Changing an antibody Fv against a UVR domain-containing protein

The target is a UVR domain-containing protein from Pentapetalae: MTRIRSIKEEIDGVNEDMEAAERAYDLSRAAELKYGTLMSLQRHLGEAEKNLSEYRKSGKYFLREEVTDLDIAEIVNK

The starting Fv, numbered sequentially along each chain: VH: EVQLVESGGGLVQPGGSLRLSCAASGYTFTDYMIHWVRQAPGKGLEWIGGIEPKVGVTIFSPKFKGRFTISADTSKNTAYLQMNSLRAEDTAVYYCARVNDEYALAYWGQGTLVTVSS VL: DIQMTQSPSSLSASVGDRVTITCRASSSYLYLDVHWYQQKPGKAPKLLIYSTSNLQSGVPSRFSGSRSGTDFTLTISSLQPEDFATYYCQQDYSGFTFGQGTKVEIK

Predicted starting complex, target first:
């Protein structure tokens, strides 16, 4: 959950930046965020959600609990 | 079958202009971005910009913003690269490419050569 | 925009060798992804790996991709004759930038 939550927080930040760019009429910046950064984050979110679903289906008891702790602590690439 | 065909390349003098076309077929044109990528002889790939054809929004490498423009005609399933104030260093093969659902450039045209020479 | 620096610029290898190509990103974004392309002379680039580690349809399983920090790696586990080509990485998180390419040649 921490990895998914972390990605969602990044998406929220990008959406705020897009809205700020739109208010400033910086349409080039808004488009860069929409069609670059946001799309990249949405790919990561989809992958993280798929991985969580696969862990739950596998019945890996240890991984379910560790995935929750790792998602909260989020050590990978931080 | 997804196909992209570039056309409009050729010899042009420095300071001149040229419009390249990217004719798309085999998919719903407005569903996917199209990007332009160039490659100078013996050099690497260089991203120019892209277009979301449904609404006509463009993004550009800072290097090309202002000299090059990208447009699309959804009635012809065609994207365009307008190049102005051409220089010798703009000599390259120009590709158009379409993204897949993961926004990677999965489909490429054959390329069209632009030569800028006096 | 994020710059991608590929290493090596070229390498010589024999059929059957394990080949590793690295792209280093200029900025450390947690959710940065890289796509990998193969290009043979006179041909358009071909997508190999998308989103760092996902194999494009029709690409042999000897190709793989991974990330460690700001370093993204393309690996060819057992080089085949058809793998002698130039390889490019590309990011699309901030701008859309290619690495400068790595040429893989016959030893």

All structures and binding outcomes here are computed predictions, with nothing measured in the laboratory.

Problem: Does changing T to A at heavy position 58 weaken predicted binding?

Solution: No, predicted binding looks unaffected. This CDR-H2 residue only grazes target A31, whether it is threonine or alanine, so the threonine hydroxyl seems to add little. The starting Fv remains the working design.

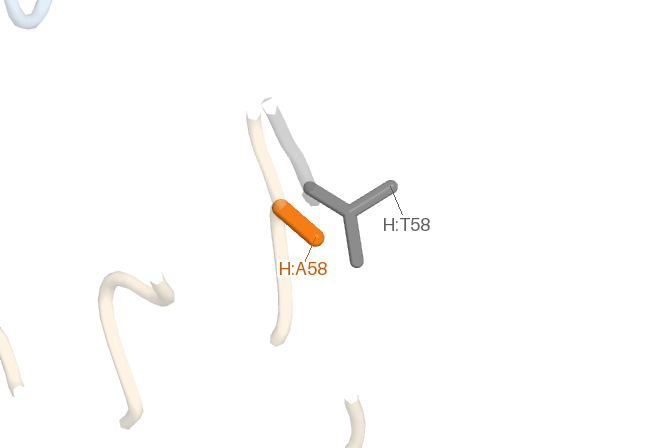
T to A at heavy position 58, with the old side chain gray and the new one orange; target residues are blue in close-ups, but none is near enough to draw here. Here and below, any dashes link polar atoms that lie close in one sampled model; only those that persist from model to model count as bonds in the text.

Problem: What is the verdict on E to P at heavy position 102?

Solution: Neutral, by prediction. Proline keeps this CDR-H3 position's backbone hydrogen bond to target R43 but gives up the packing against it, and light Y31 stops resting on target S6. Those losses appear to cost little. The change is not kept.

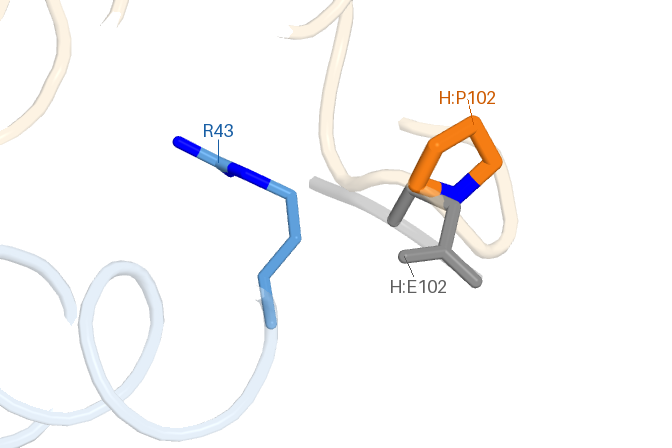
E to P at heavy position 102, with target R43.

Problem: If we change G to L at light position 95, should we expect the binder to improve?

Solution: Yes, improvement is expected. Glycine in CDR-L3 makes no lasting contact with the target, whereas leucine lies against target E32. Even a charged glutamate has a nonpolar stem, and covering it may explain the gain. Light L95 enters the working design.

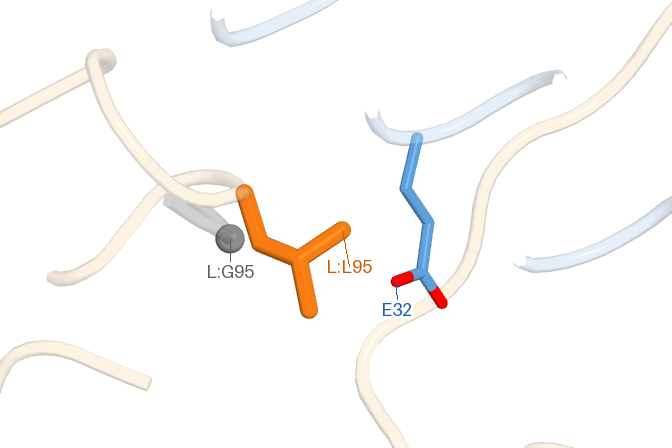
G to L at light position 95, with target E32.

Problem: Does changing D to Q at light position 33 weaken predicted binding?

Solution: Yes, and the predicted loss is large. In CDR-L1, the aspartate forms a salt bridge with target R43 and both hydrogen bonds to and presses against target H44. With glutamine, the Fv cannot be placed on the target reliably. Glutamine is longer and uncharged, so lost attraction, poorer fit or both may be responsible. Light D33 stays.

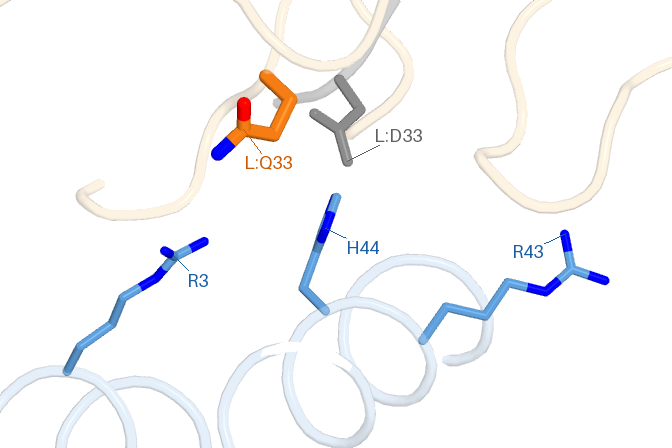
D to Q at light position 33, with target R3, R43 and H44.

Problem: What is the verdict on M to Y at heavy position 33?

Solution: Strongly detrimental, by prediction. The flexible CDR-H1 methionine fits against target Y35 and M39, while the mutant has no dependable bound arrangement. A broad, rigid ring may be too much for this space, though there are no new contacts to confirm it. The working design keeps methionine.

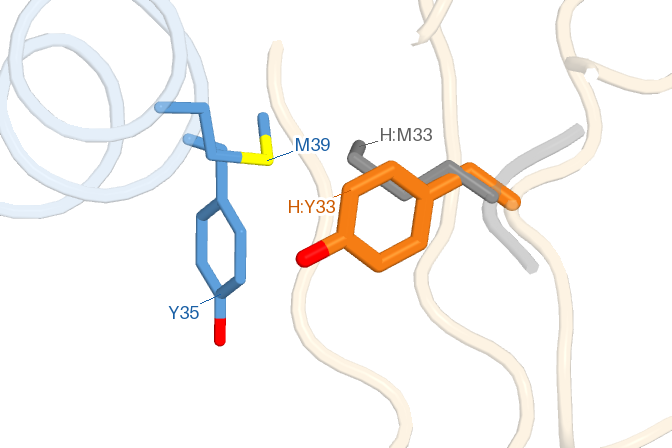
M to Y at heavy position 33, with target Y35 and M39.

Problem: If we change Y to S at light position 93, should we expect the binder to improve?

Solution: No, expect no meaningful change. The CDR-L3 tyrosine lies against target T37 and L41 and has backbone hydrogen bonding with T37. Serine keeps part of that bonding and loses the packing. Meanwhile, light Y29 gains a hydrogen bond and packing with target E10, and light D33 settles against target R43, which may compensate. The mutant is set aside.

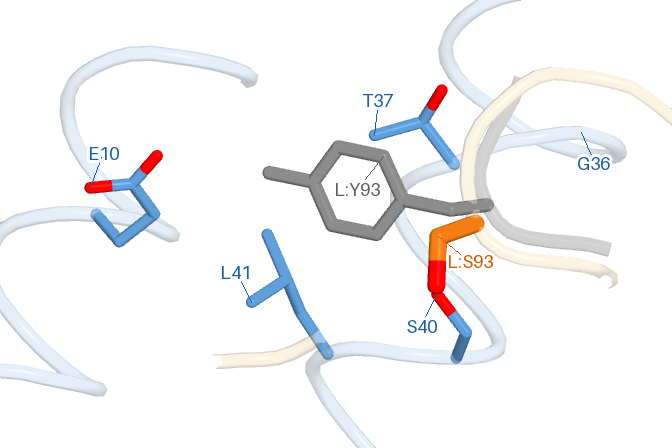
Y to S at light position 93, with target E10, G36, T37, S40 and L41.

Problem: Does changing L to F at light position 32 weaken predicted binding?

Solution: Yes, it is predicted to. The CDR-L1 leucine only brushes target H44. Phenylalanine gains a backbone hydrogen bond there, but the Fv shifts on the target. New contacts appear, including a salt bridge from heavy E102 to target R43. In exchange, heavy V57 leaves target Y35, and the hydrogen bonds from heavy K65 to target S28 and light Y31 to target S6 disappear. The shift seems to cost more than it brings, and leucine stays.

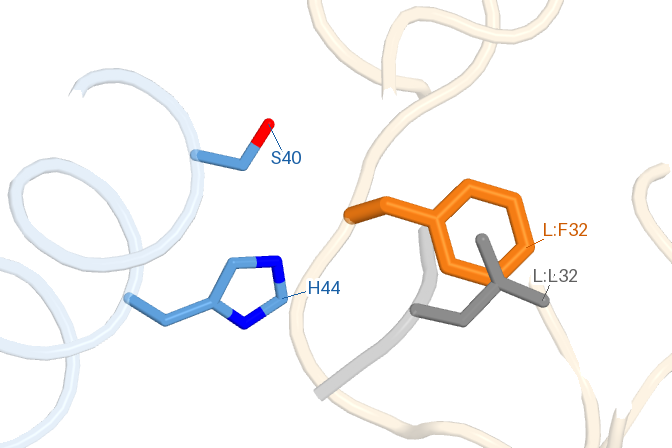
L to F at light position 32, with target S40 and H44.

Problem: What is the verdict on E to D at heavy position 52?

Solution: Beneficial, by prediction. Glutamate in CDR-H2 rests against target Y35, and aspartate keeps that contact while adding a hydrogen bond. The charge is the same, so the shorter side chain probably puts the carboxylate at a better distance from the tyrosine. Heavy D52 joins light L95 in the working design.

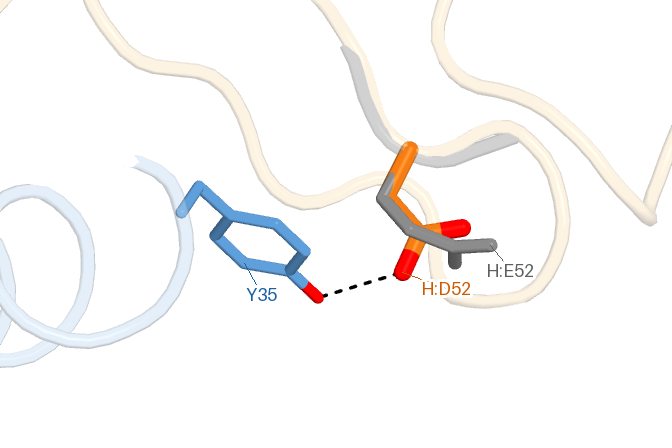
E to D at heavy position 52, with target Y35.

Problem: If we change Y to F at light position 31, should we expect the binder to improve?

Solution: No, expect much the same result. This CDR-L1 ring nestles among target S6, I7, E10, L41 and H44. Phenylalanine loses the hydrogen bond to S6, but keeps the packing and a backbone hydrogen bond to H44, and also reaches target R3. The ring appears to matter more than its hydroxyl. Tyrosine is retained.

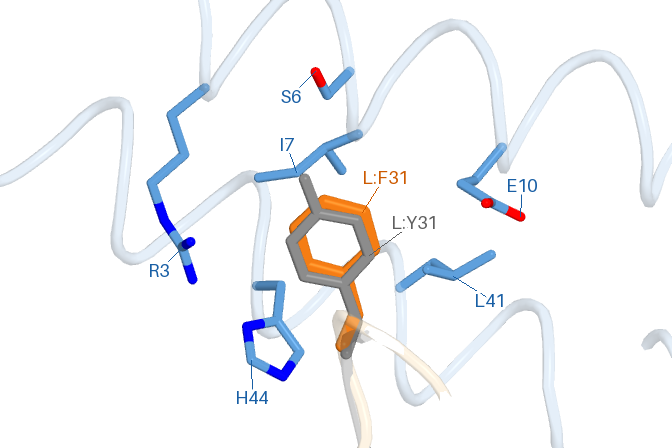
Y to F at light position 31, with target R3, S6, I7, E10, L41 and H44.

Problem: Does changing V to I at heavy position 57 weaken predicted binding?

Solution: No, modelled binding looks unaffected. Both branched, nonpolar side chains lean on target Y35 from CDR-H2, and the extra carbon of isoleucine finds no new partner. The working design keeps valine.

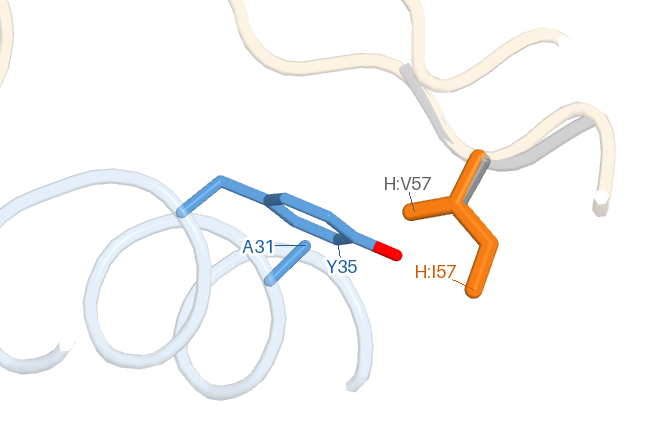
V to I at heavy position 57, with target A31 and Y35.

Problem: What is the verdict on D to N at heavy position 52?

Solution: Detrimental, by prediction. Asparagine still touches and hydrogen bonds to target Y35, so the local contacts do not explain the decline. A charged carboxylate may accept a stronger hydrogen bond than a neutral amide. Heavy E102 also comes near the similarly charged target E47, which could contribute. Aspartate stays.

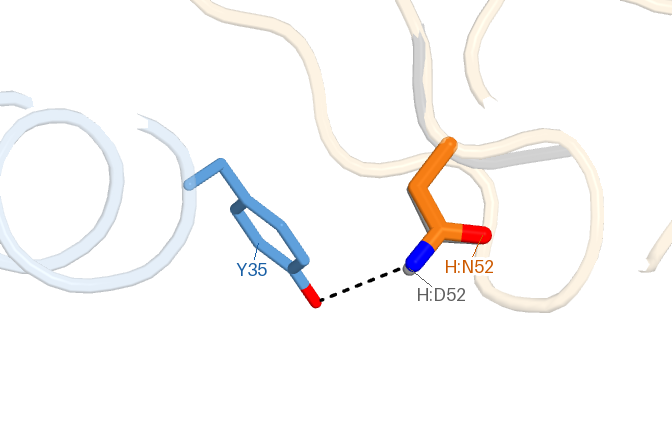
D to N at heavy position 52, with target Y35.

Problem: If we change Y to V at light position 31 and Y to T at light position 93, should we expect the binder to improve?

Solution: No, expect a steep decline. These tyrosines cover a patch that includes target I7, T37, L41 and H44, and without them no reliable complex emerges. Since light position 93 tolerates serine, losing the ring at light 31 is the likelier cause, but neither change is tested alone. Both are discarded.

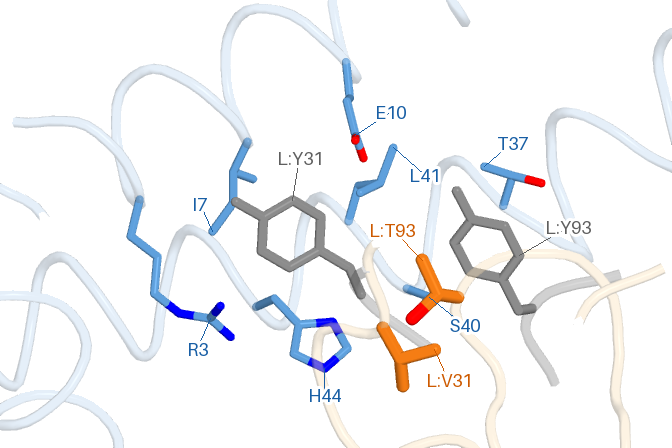
Y to V at light position 31 and Y to T at light position 93, with target R3, I7, E10, T37, S40, L41 and H44.

Problem: Does changing H to D at light position 35, together with Y to N at light position 93, weaken predicted binding?

Solution: Yes, predicted binding weakens. The CDR-L1 histidine lightly touches target R43, and aspartate makes no stable contact despite its complementary charge. Asparagine at light 93 holds on to target T37 but loses L41. Elsewhere, light Y31 parts from target S6 and heavy V57 from target Y35, and gains such as a hydrogen bond from light Y29 to target E10 apparently fall short. The blame cannot be divided, and neither change is kept.

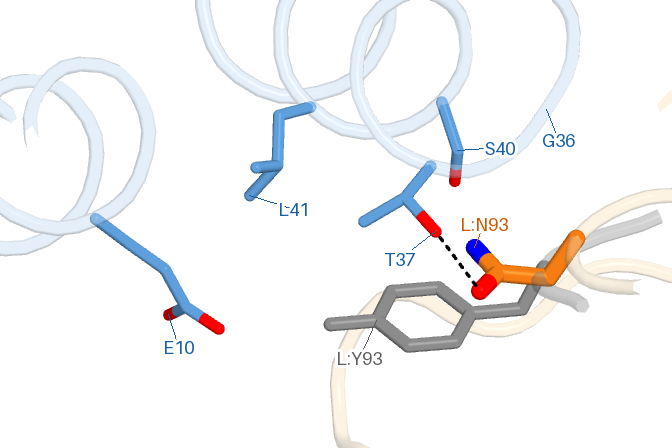
Y to N at light position 93, with target E10, G36, T37, S40 and L41.

Problem: What is the verdict on S to L at light position 51?

Solution: It is predicted to be detrimental. The small CDR-L2 serine hydrogen bonds to target R43. Leucine only presses against the arginine, and the salt bridge from light D33 to R43 is lost, although light Y93 gains contact with target S40. Nonpolar bulk here probably disturbs the polar network around R43. Serine stays.

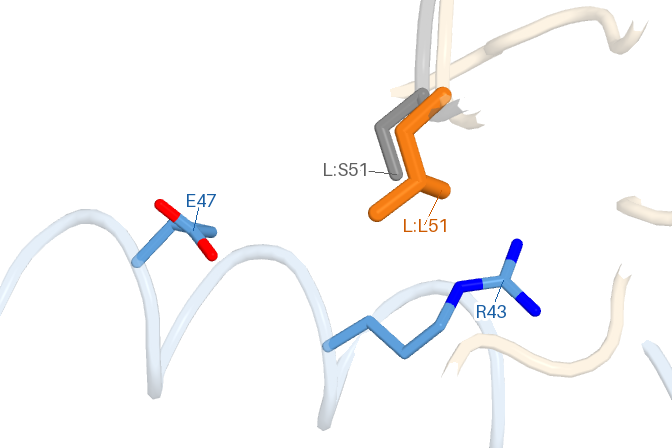
S to L at light position 51, with target R43 and E47.

Problem: If we change A to I at heavy position 104 and S to Q at light position 94, should we expect the binder to improve?

Solution: Yes, improvement is expected. Alanine in CDR-H3 has no consistent target contact, while isoleucine reaches far enough to lie against target R43. In CDR-L3, light position 94 only skims target T37 before and after. The new packing is the more visible explanation, but no mutant separates the changes. Both enter the working design.

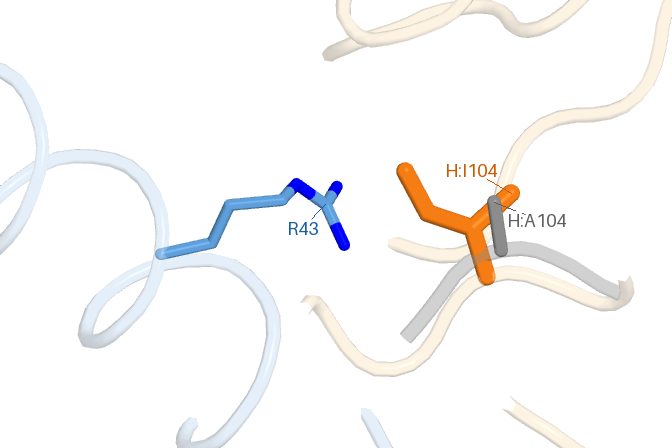
A to I at heavy position 104, with target R43.

Problem: Does changing E to L at heavy position 102 weaken predicted binding?

Solution: No, computed binding is about the same. Leucine preserves the backbone hydrogen bond and packing with target R43, and removes a negative charge near target E47 without evident benefit. Taken with the proline mutant, this suggests the backbone matters more here than the side chain. Glutamate remains.

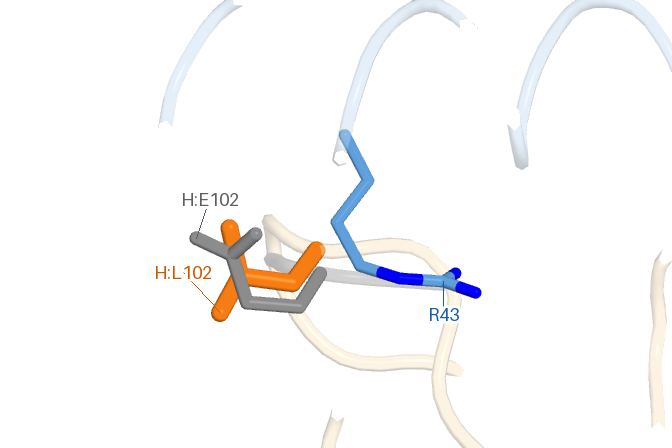
E to L at heavy position 102, with target R43.

Problem: What is the verdict on Y to H at light position 50 combined with D to Y at light position 92?

Solution: Strongly detrimental, by prediction. Light D92 in CDR-L3 forms a salt bridge with target R43, which tyrosine replaces with a hydrogen bond. Light position 50, in the framework, loses only a faint contact with target E47. The missing charge pair is the likelier cause, though its effect is not isolated. Neither change is adopted.

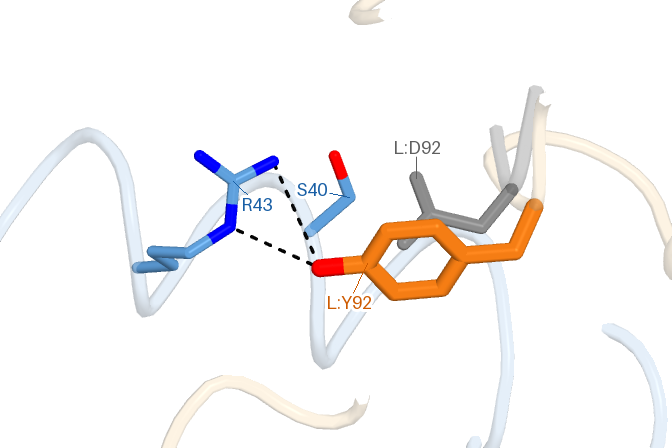
D to Y at light position 92, with target S40 and R43.

Problem: If we change D to E at heavy position 52 and F to Y at light position 96, should we expect the binder to improve?

Solution: No, expect a decline. Glutamate gives up the hydrogen bond to target Y35, and heavy I59 also loses its packing there, although light N54 gains a hydrogen bond to target E47. Either ring at light 96 in CDR-L3 scarcely meets target Y35. The result agrees with the earlier preference for aspartate at heavy 52, though the light change may contribute. The working design is unchanged.

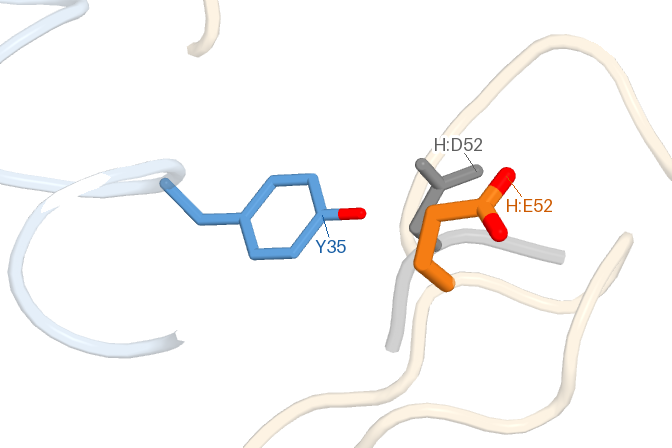
D to E at heavy position 52, with target Y35.

The best design overall carries E to D at heavy position 52, A to I at heavy position 104, S to Q at light position 94 and G to L at light position 95. It is predicted to bind far better than the starting Fv, with moderate confidence in the modelled interface.

Its sequence: VH: EVQLVESGGGLVQPGGSLRLSCAASGYTFTDYMIHWVRQAPGKGLEWIGGIDPKVGVTIFSPKFKGRFTISADTSKNTAYLQMNSLRAEDTAVYYCARVNDEYILAYWGQGTLVTVSS VL: DIQMTQSPSSLSASVGDRVTITCRASSSYLYLDVHWYQQKPGKAPKLLIYSTSNLQSGVPSRFSGSRSGTDFTLTISSLQPEDFATYYCQQDYQLFTFGQGTKVEIK

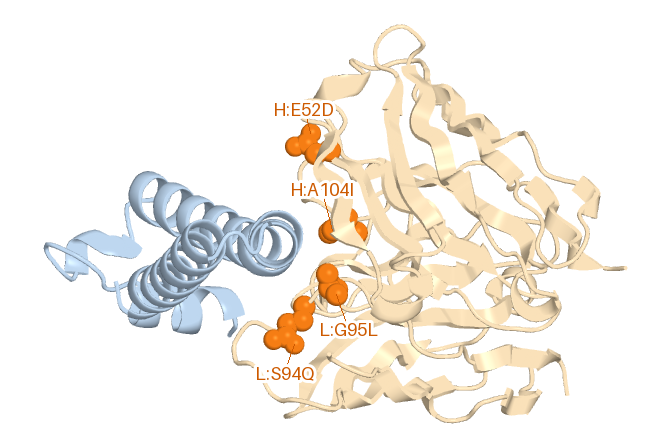
The final complex, with the target pale blue, the binder pale orange and the side chains that differ from the start as orange spheres.

The predictions favor a binder that surrounds target R43 with negative and polar partners: aspartates at light 33 and 92 for salt bridges, and a small serine at light 51 for a hydrogen bond. Light H35 also hydrogen bonds to this arginine in the final design, and heavy I104, favored together with light Q94, adds nonpolar packing. At light 31 they favor an aromatic ring, tyrosine or phenylalanine, against target I7, L41 and H44.

Around target Y35, they favor the short, charged aspartate at heavy 52 over glutamate or asparagine, alongside nonpolar heavy M33, V57 and I59. Leucine at light 95 is preferred to glycine beside target E32. Heavy 57, 58 and 102 and light 93 tolerate the single changes tried, with no predicted gain.

The predictions argue against removing the negative charges beside target R43, replacing both rings at light 31 and 93 with small side chains, and adding bulk at heavy 33, light 32 or light 51. Larger nonpolar side chains appear most useful where a small residue leaves nearby target surface untouched.